# A nanobody against a DUF1416 domain, edit by edit

A loop phenylalanine, offering both an aromatic ring and a backbone open to hydrogen bonding, was the most distinctive residue of this site on the DUF1416 domain-containing protein from Actinomycetes. The rest of the site mixed arginines and glutamates with leucines and a tyrosine. All structures and binding effects described here were computed rather than measured.

Target sequence: MTDGCGAPQQTAVAADEDTNGQVVVAGKVTGGDGPLGGAYVRLLNADGEFAGEVQASPEGDFRFYAAPGSWTVRALHRTGNGEASVSAEGPGVHQVAIAVA

Starting nanobody: QVQLVESGGGLVQAGGSLRLSCTASGRTSSIYEMAWFRQAPGKERDRVSAIGIKSGGTWYHDSVKGRFTISRDNAKNTVYLQMNSLKPEDTAVYYCAAMTKDGYPSEEYYTYWGQGTQVTVSS

Predicted complex (target, then binder):
């Protein structure tokens, strides 16, 4: 029996990943040709307000420290945009994947 | 219609500090985000820092993290850029800009611009 009733696998959090009791929203931005580096990734609160931004790594990886709650994670790239919602209610890493179209 | 006015630029020695101000007037309720851009001679205009007006969320370019702090005073419709540990590489015209809705954060997506204020850092 698989965890999560067949949900897509998330990147495993390394055993030594220390969030220090914080909520972490992390993931990867992809485009049509695989990982998409250089995108701006914005964290938007429940009212759609800009709450934070990072630039994804060349491999498309990103992470945020966030308050517990529901967030929209929006990737912005010159080739297109994408977004995903995440419910990040407790400490630890909350993985999200964003495809840019 | 929004007008943005910068102040606080000047000449400072390396290692020094300056504080830039940008005051917005007009239809300020339409502002989603304010940002500071800078343009050095012969270079493109680059985004230095940004702040969400309602949320207070911030962003910093890697070249200024730990040295620059963006902040806001919504009662005065003013955004500040505190610049510490200044380097000659920080020499540029600094522009305040405003975005009215979320979008890709390059200069063509910022609707309103100030006139710019010169910052010169001597070695």
């Amino acid at each position: 029996m698989t965890d999560g009733c067949g949900a897509p696998q998330q990147t495993a959090v390394a055993a030594d990943e220390d969030t220090n009791g914080q909520v972490v929203v992390a993931g990867k931005v992809t485009g049509g040709d695989g990982p998409l580096g250089g995108a701006y990734v914005r964290l938007l609160n429940a009212d759609g307000e800009f709450a934070g931004e990072v630039q994804a790594s060349p491999e498309g990886d990103f992470r945020f420290y966030a308050a517990p709650g529901s967030w929209t994670v929006r990737a912005l790239h010159r080739t297109g945009n994408g977004e995903a919602s995440v419910s990040a209610e407790g400490p630890g890493v909350h993985q999200v994947a964003i495809a840019v179209a | 219609q929004v007008q943005l006015v910068e102040s606080g630029g000047g000449l400072v020695q390396a290692g020094g500090s300056l504080r830039l101000s940008c005051t917005a007037s007009g239809r300020t309720s339409s502002i989603y985000e304010m940002a500071w851009f800078r343009q050095a001679p012969g270079k493109e205009r680059d985004r230095v820092s940004a702040i969400g007006i309602k949320s207070g969320g911030t962003w910093y370019h890697d070249s200024v993290k730990g040295r620059f702090t963006i902040s806001r005073d919504n009662a005065k419709n003013t955004v500040y850029l505190q610049m510490n540990s200044l380097k000659p590489e920080d020499t540029a015209v600094y522009y305040c800009a405003a975005m009215t809705k979320d979008g890709y954060p390059s200069e063509e997506y910022y609707t309103y611009w100030g006139q710019g204020t010169q910052v010169t850092v001597s070695s």

Numbering is sequential along each chain and follows no antibody scheme. The phenylalanine was target Phe50, whose backbone formed hydrogen bonds with binder Tyr32 in CDR1 and Ser55 in CDR2. From the third binding loop, CDR3, binder Asp102 and Glu108 paired with target arginines, while binder Tyr104 and Pro105 rested on target Tyr40.

At each step, a script edited the incumbent, meaning the best nanobody so far, and the variant was compared with it.

## Step 1: I51T+S55Y+T58S+G103D

Of the binder residues replaced, only Ser55 had a firm contact, its hydrogen bond to target Phe50. Ile51 and Thr58 in CDR2 and Gly103 in CDR3 merely grazed the target. Computed binding went down sharply, and no reliable bound arrangement emerged. Tyrosine may have crowded the target loop, but the loss could not be assigned to any one edit.

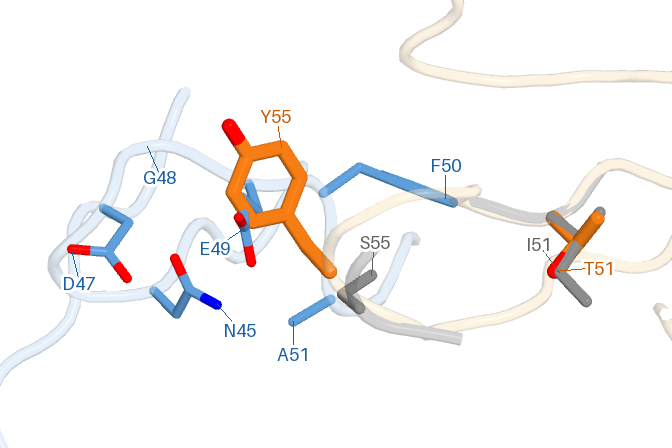
S55Y and I51T, overlaid on the earlier pose near target Glu49 and Phe50, with old side chains gray, new ones orange and target residues blue. Only one of the repeated predictions is pictured each time, with dashes for its possible hydrogen bonds; some don't hold up in repeat predictions, and the text doesn't count them.

## Step 2: T58D

Binder Thr58 in CDR2 skimmed the target from Phe50 to Glu53. With aspartate there, computed binding stayed about level, and the incumbent was kept. The new residue brushed only target Phe50 and Gly52, suggesting a position too peripheral for the charge to matter much.

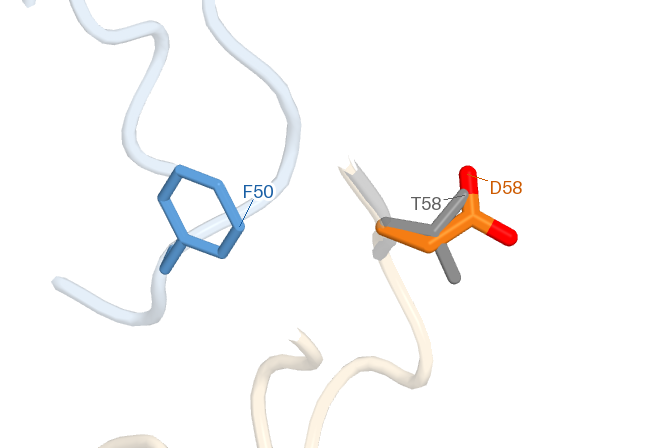
T58D beside target Phe50, with the old binder overlaid on the new pose.

## Step 3: D102W

Asp102 in the binder's CDR3 formed salt bridges with target Arg42 and Arg74 and lay against Leu44. Tryptophan was computed to be strongly unfavorable, and the variant could not be placed with confidence. A large neutral ring cannot replace a carboxylate between arginines, so lost charge pairing and added bulk probably both contributed.

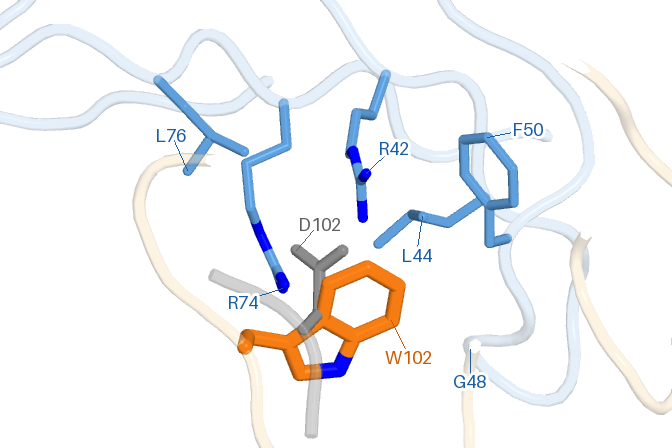
D102W, overlaid on the earlier pose near target Arg42, Leu44 and Arg74.

## Step 4: E108Y

Further along CDR3, binder Glu108 made a salt bridge with target Arg78. Changing it to tyrosine sent computed binding far down and left the binding geometry uncertain. Tyrosine can stack against arginine, but here it apparently could not stand in for a negative charge.

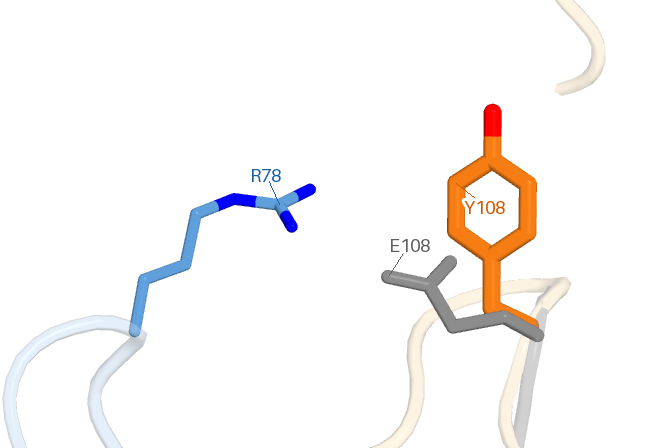
E108Y, overlaid on the earlier pose beside target Arg78.

## Step 5: G103K

Binder Gly103 in CDR3 lightly touched target Arg42 and Leu76. Lysine left computed binding essentially unchanged and was not adopted. It kept the same faint contacts, while binder Trp59 gained packing against target Tyr40. The flexible side chain may have held its charge away from the arginine.

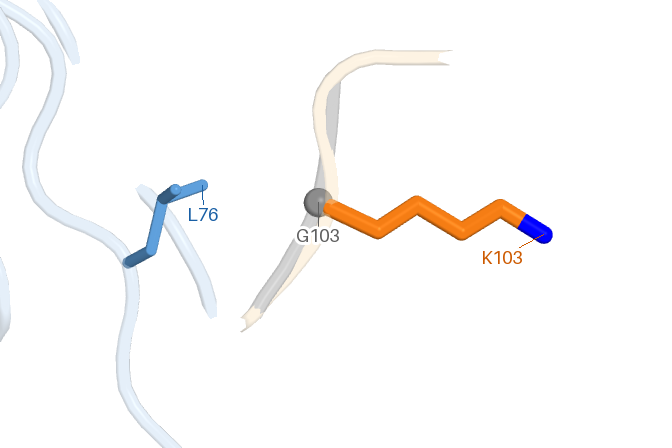
G103K near target Leu76, with the old binder overlaid on the new pose.

## Step 6: K54H+S55Y+D102A+P105W

In CDR2, binder Lys54 lay against target Glu49, and binder Ser55 bonded to the target's Phe50 backbone. In CDR3, Asp102 held target Arg42 and Arg74, and Pro105 met target Tyr40. The combination was computed to be highly unfavorable, with no dependable complex. Alanine's inability to form salt bridges was one plausible cause, and the added aromatic bulk another.

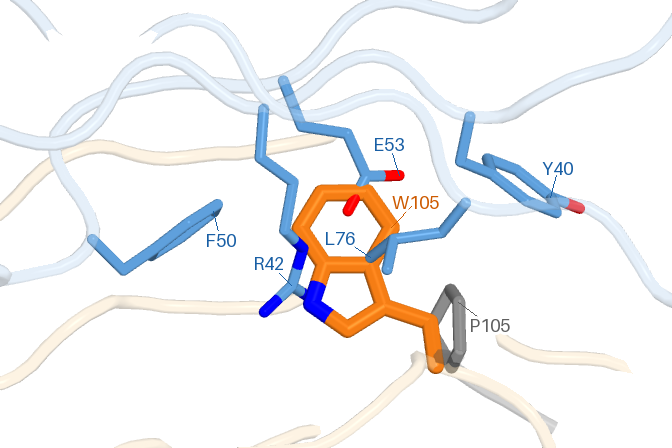
P105W, overlaid on the earlier pose near target Tyr40, Arg42 and Leu76.

## Step 7: Y32T

Binder Tyr32 in CDR1 hydrogen-bonded to the backbone of target Gly48 and Phe50 and leaned on Glu49 and Phe50. With threonine, computed binding went down steeply, and the nanobody had no clear placement. Threonine retains a hydroxyl but probably lacked the reach and broad surface needed to engage this loop.

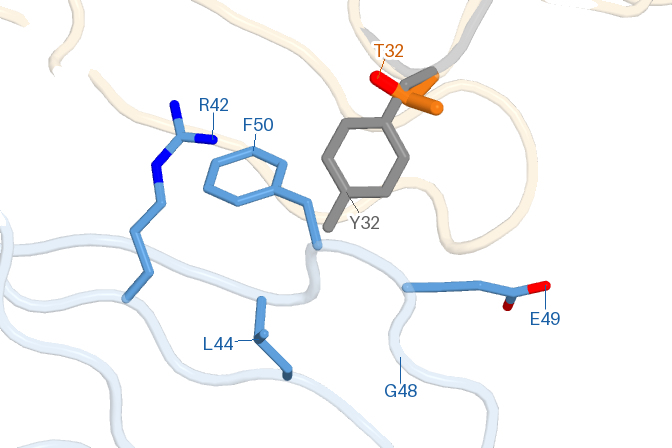
Y32T, overlaid on the earlier pose near target Gly48, Glu49 and Phe50.

## Step 8: G57D

Binder Gly57 in CDR2 made glancing contact with target Phe50 and Ala51. Aspartate was computed to be unfavorable, although it packed more closely against those same residues. The added contact may not have repaid the cost of stripping water from an unpaired charge, or of losing glycine's backbone freedom.

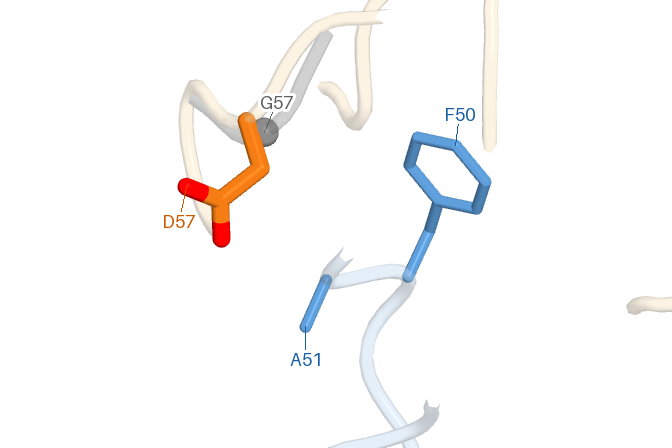
G57D beside target Phe50 and Ala51, with the old binder overlaid on the new pose.

## Step 9: Y32M+I51V+W59F+Y104L

These edits spanned all three CDRs. Binder Tyr32 gripped the target's Phe50 loop, which binder Ile51 grazed. Binder Trp59 hydrogen-bonded to target Glu53, and binder Tyr104 covered target Tyr40, Leu76, His77 and Arg78. Computed binding went down.

On the binder, Met32 had no stable contact, Val51 remained marginal, Phe59 met target Tyr40 and Glu53, and Leu104 kept only target Leu76. Salt bridges from binder Asp102 to target Arg42 and from binder Glu108 to target Arg78 disappeared. Despite new packing by binder Glu33 and Pro105, the smaller side chains together seemed to loosen the interface.

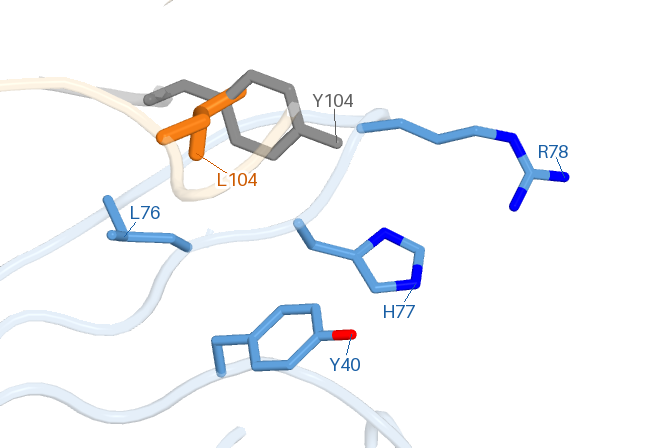
Y104L among target Tyr40, Leu76, His77 and Arg78.

## Step 10: Y32S+D102W+P105M+S106Q

Binder Tyr32 engaged the target's Phe50 loop, while CDR3 residues Asp102, Pro105 and Ser106 respectively paired with target arginines, rested on target Tyr40 and brushed target Arg78. Replacing all four was computed to be very unfavorable, and no trustworthy arrangement was found. D102W had been damaging alone and might have sufficed here.

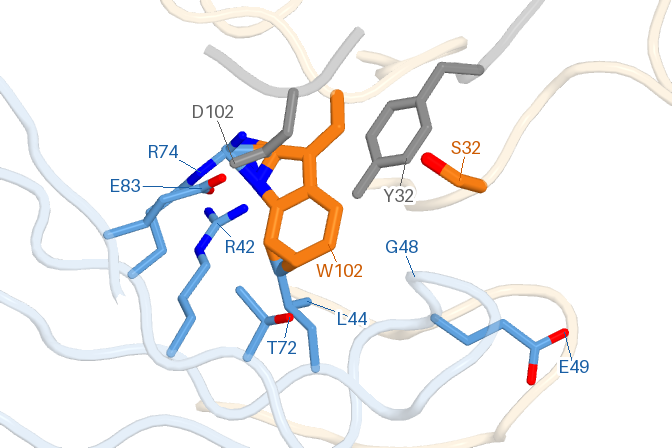
D102W and Y32S with target Arg42, Leu44, Gly48, Glu49 and Arg74.

## Step 11: Y32F+E33N+T58S+P105S

In CDR1, binder Tyr32 bonded to the target backbone and its neighbor Glu33 formed a salt bridge with target Arg42. Binder Thr58 was peripheral, and binder Pro105 touched target Tyr40. Computed binding went far down, leaving the new contacts undetermined. Removing a hydroxyl and a charge from CDR1 offered a likely explanation, though neither edit was tested alone.

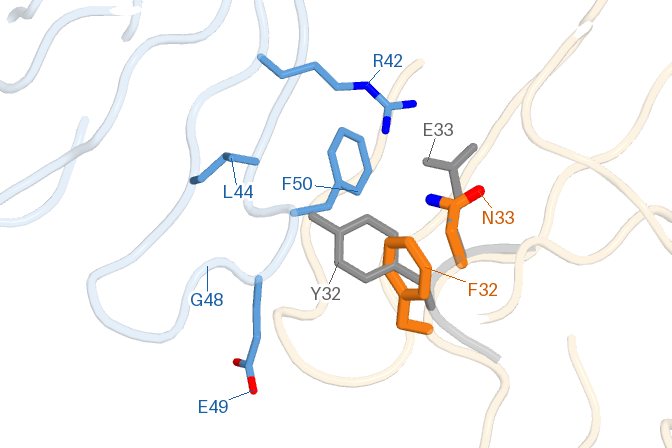
Y32F and E33N, overlaid on the earlier pose near target Arg42, Gly48 and Phe50.

## Step 12: W59M

Binder Trp59 in CDR2 lay against target Glu53 and hydrogen-bonded to it. Methionine was computed to be favorable, and this variant became the incumbent. Met59 kept the packing without the hydrogen bond, which therefore appeared dispensable. A flexible side chain may have settled more easily, but the contacts did not explain the gain.

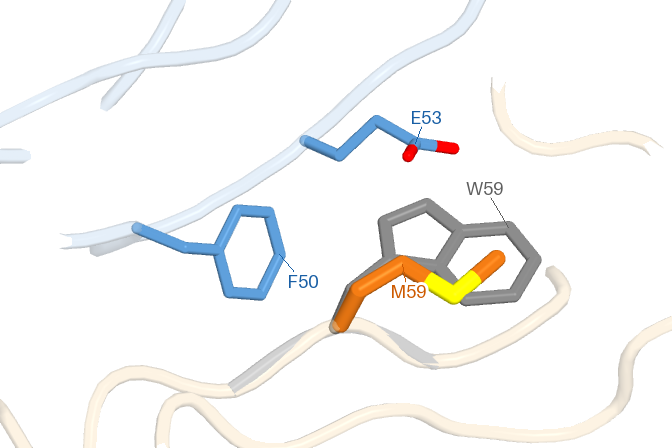
W59M near target Phe50 and Glu53, with the old binder overlaid on the new pose.

## Step 13: G103K

Lysine again replaced binder Gly103, at the fringe of target Arg42 and Leu76, now in a nanobody carrying Met59. Computed binding went down, and the edit was dropped. The lysine's contacts remained faint and gave no explanation. In step 5, extra packing by binder Trp59 may have offset a cost that was now exposed.

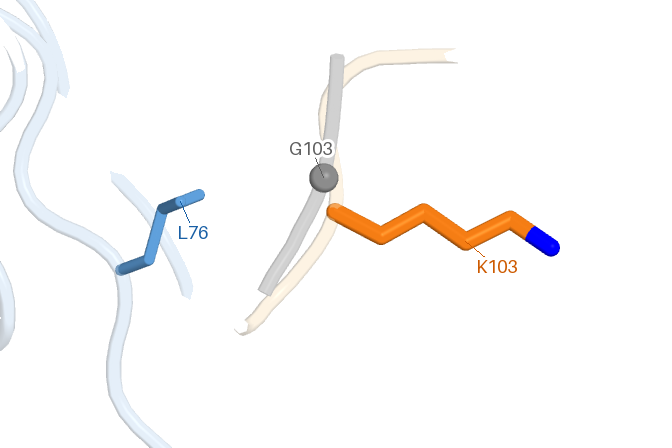
G103K beside target Leu76.

## Step 14: G52S+S55G+M59W+T111D

In the binder's CDR2, Gly52 grazed target Phe50, Ser55 bonded to that residue's backbone, and Met59 lay against target Glu53. Thr111 in CDR3 had no lasting target contact. Computed binding went up markedly, and all four edits passed into the new incumbent.

Binder Ser52 now packed against target Phe50 and hydrogen-bonded to its backbone, and binder Gly57 gained a backbone-to-backbone hydrogen bond with it. Binder Gly55 only skimmed the surface, the restored Trp59 spread over target Tyr40, Glu53 and Val54, and binder Asp111 made no stable contact.

There were apparent costs: binder Tyr32 lost its hydrogen bond to target Phe50, binder Asp102 stopped packing against target Leu44, and binder Glu33 approached the like charge of target Glu53. Relocating the serine plausibly let CDR2 sit closer to the target backbone, but no edit was isolated.

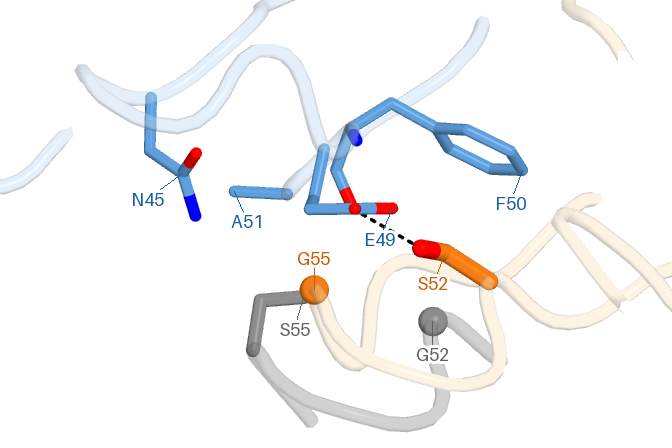
S55G and G52S near target Asn45, Glu49, Phe50 and Ala51.

## Step 15: S106G

Binder Ser106 in CDR3 scarcely reached target Arg78. Glycine was computed to be roughly neutral, so the incumbent stood. The slight contact persisted, suggesting that the serine side chain had contributed little.

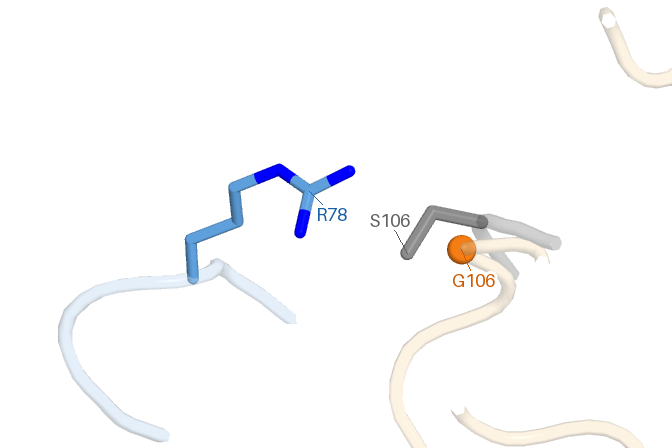
S106G beside target Arg78.

## Step 16: S52T

Binder Ser52 in CDR2 nestled against target Phe50 and bonded to its backbone. Threonine drove computed binding far down, and the complex could not be modelled reliably. Since glycine and serine had both been accommodated, the space was probably too tight for threonine's extra methyl group.

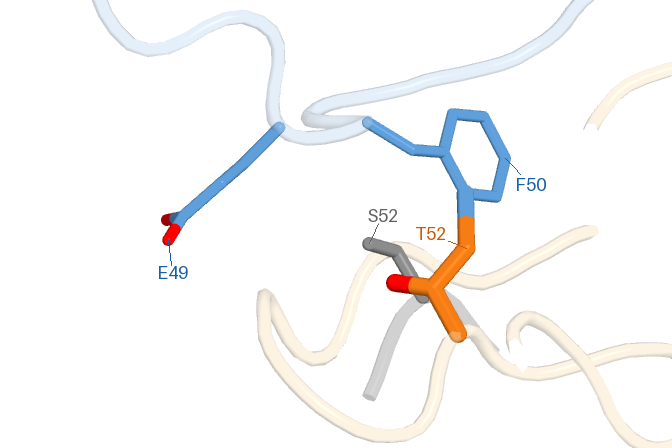
S52T beside target Glu49 and Phe50.

## Step 17: D102T

Binder Asp102 in CDR3 still bridged target Arg42 and Arg74. Threonine, similar in size but uncharged, was computed to be strongly unfavorable. It only grazed those arginines and target Leu76, and binder Tyr32 lost its packing against target Phe50. New contacts from binder Ser52 to target Glu49 and from binder Lys65 to target Ala7 did not compensate. Together with D102W, this pointed to charge as the main requirement at this position.

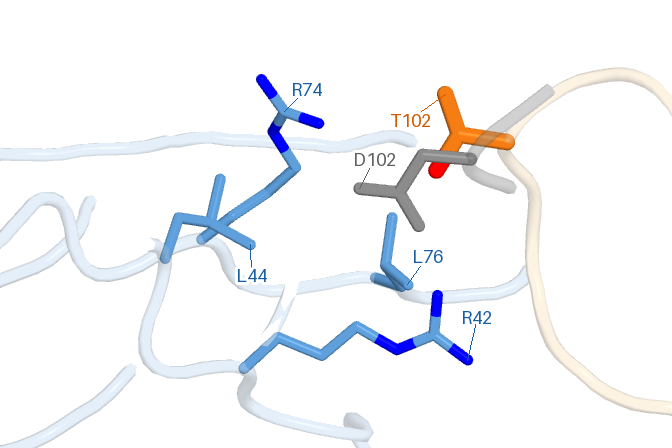
D102T among target Arg42, Leu44, Arg74 and Leu76.

## Step 18: G55W+W59Y+D102Q+P105Y

Binder Gly55 bordered the target's Phe50 loop, binder Trp59 and Pro105 shared target Tyr40, and binder Asp102 held target Arg42 and Arg74. With these replaced, computed binding went down heavily, and no credible placement remained. Losing the carboxylate again was a likely factor, perhaps compounded by large rings in place of compact residues.

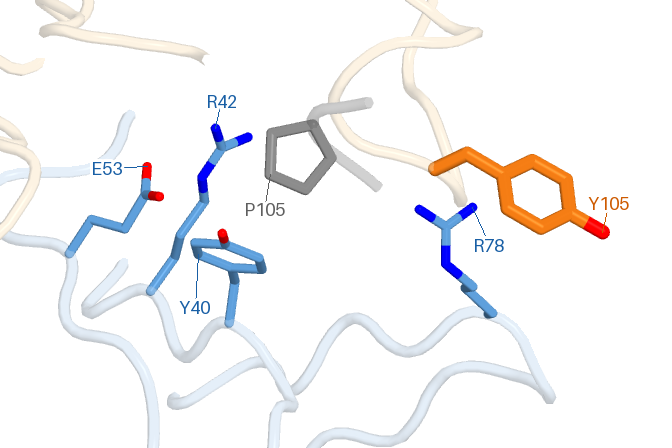
P105Y, overlaid on the earlier pose near target Tyr40, Arg42, Glu53 and Arg78.

## Step 19: Y32L+G55Q+Y104Q+P105W

Binder Tyr32 bonded to the backbone of target Gly48, in the loop that binder Gly55 skimmed. Binder Tyr104 and Pro105 covered the patch around target Tyr40. The set was computed to be severely unfavorable, with no well-defined complex. Removing both tyrosines may have weakened separate parts of the interface at once, although the other edits could have shared the blame.

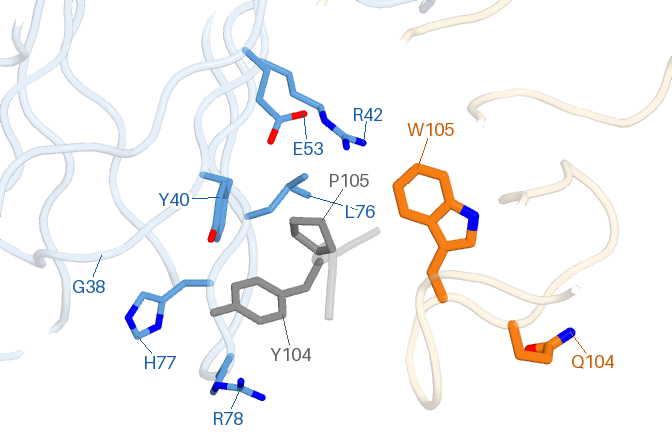
P105W and Y104Q, overlaid on the earlier pose near target Tyr40, Leu76, His77 and Arg78.

## The resulting design: G52S+S55G+T111D

The best design came from step 14. Position 59 had returned to tryptophan, leaving three net edits. Its computed binding was far above that of the start, and its interface was predicted with confidence.

Final nanobody: QVQLVESGGGLVQAGGSLRLSCTASGRTSSIYEMAWFRQAPGKERDRVSAISIKGGGTWYHDSVKGRFTISRDNAKNTVYLQMNSLKPEDTAVYYCAAMTKDGYPSEEYYDYWGQGTQVTVSS

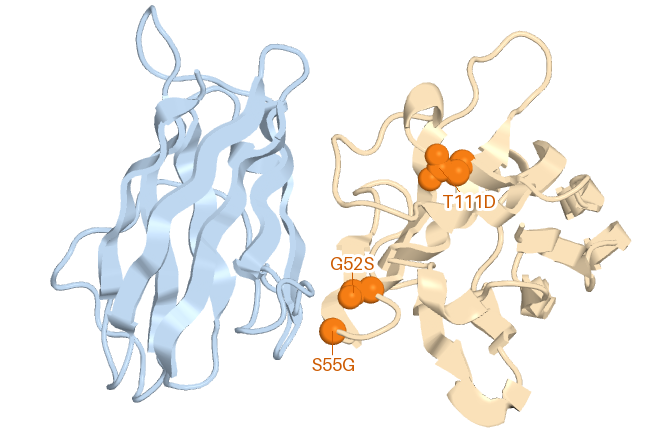
The final complex, with the target pale blue, the binder pale orange and the side chains that differ from the start as orange spheres.

## What this target wanted from a binder

The predictions favored acidic side chains facing the target's arginines. The clearest cases were binder Asp102, against target Arg42 and Arg74, and binder Glu108, against target Arg78. Salt bridges from binder Glu33 to target Arg42 and from binder framework Arg47 to target Glu53 also persisted, but were not tested individually.

At the target's Phe50 loop, they favored a tyrosine at binder position 32 and small CDR2 residues: serine at 52 and glycine at 55 and 57. The evidence for Gly55 came only from combined edits. Around target Tyr40, the preferred design packed with binder Trp59, Tyr104 and Pro105, although methionine had outperformed tryptophan at 59 in the starting background.

The predictions argued against neutral replacements at binder positions 102 and 108, a short side chain at 32, branching at 52 and aspartate at 57. Binder positions 58 and 106 each tolerated a single edit without gain, whereas lysine at 103 was neutral or unfavorable depending on the residue at 59.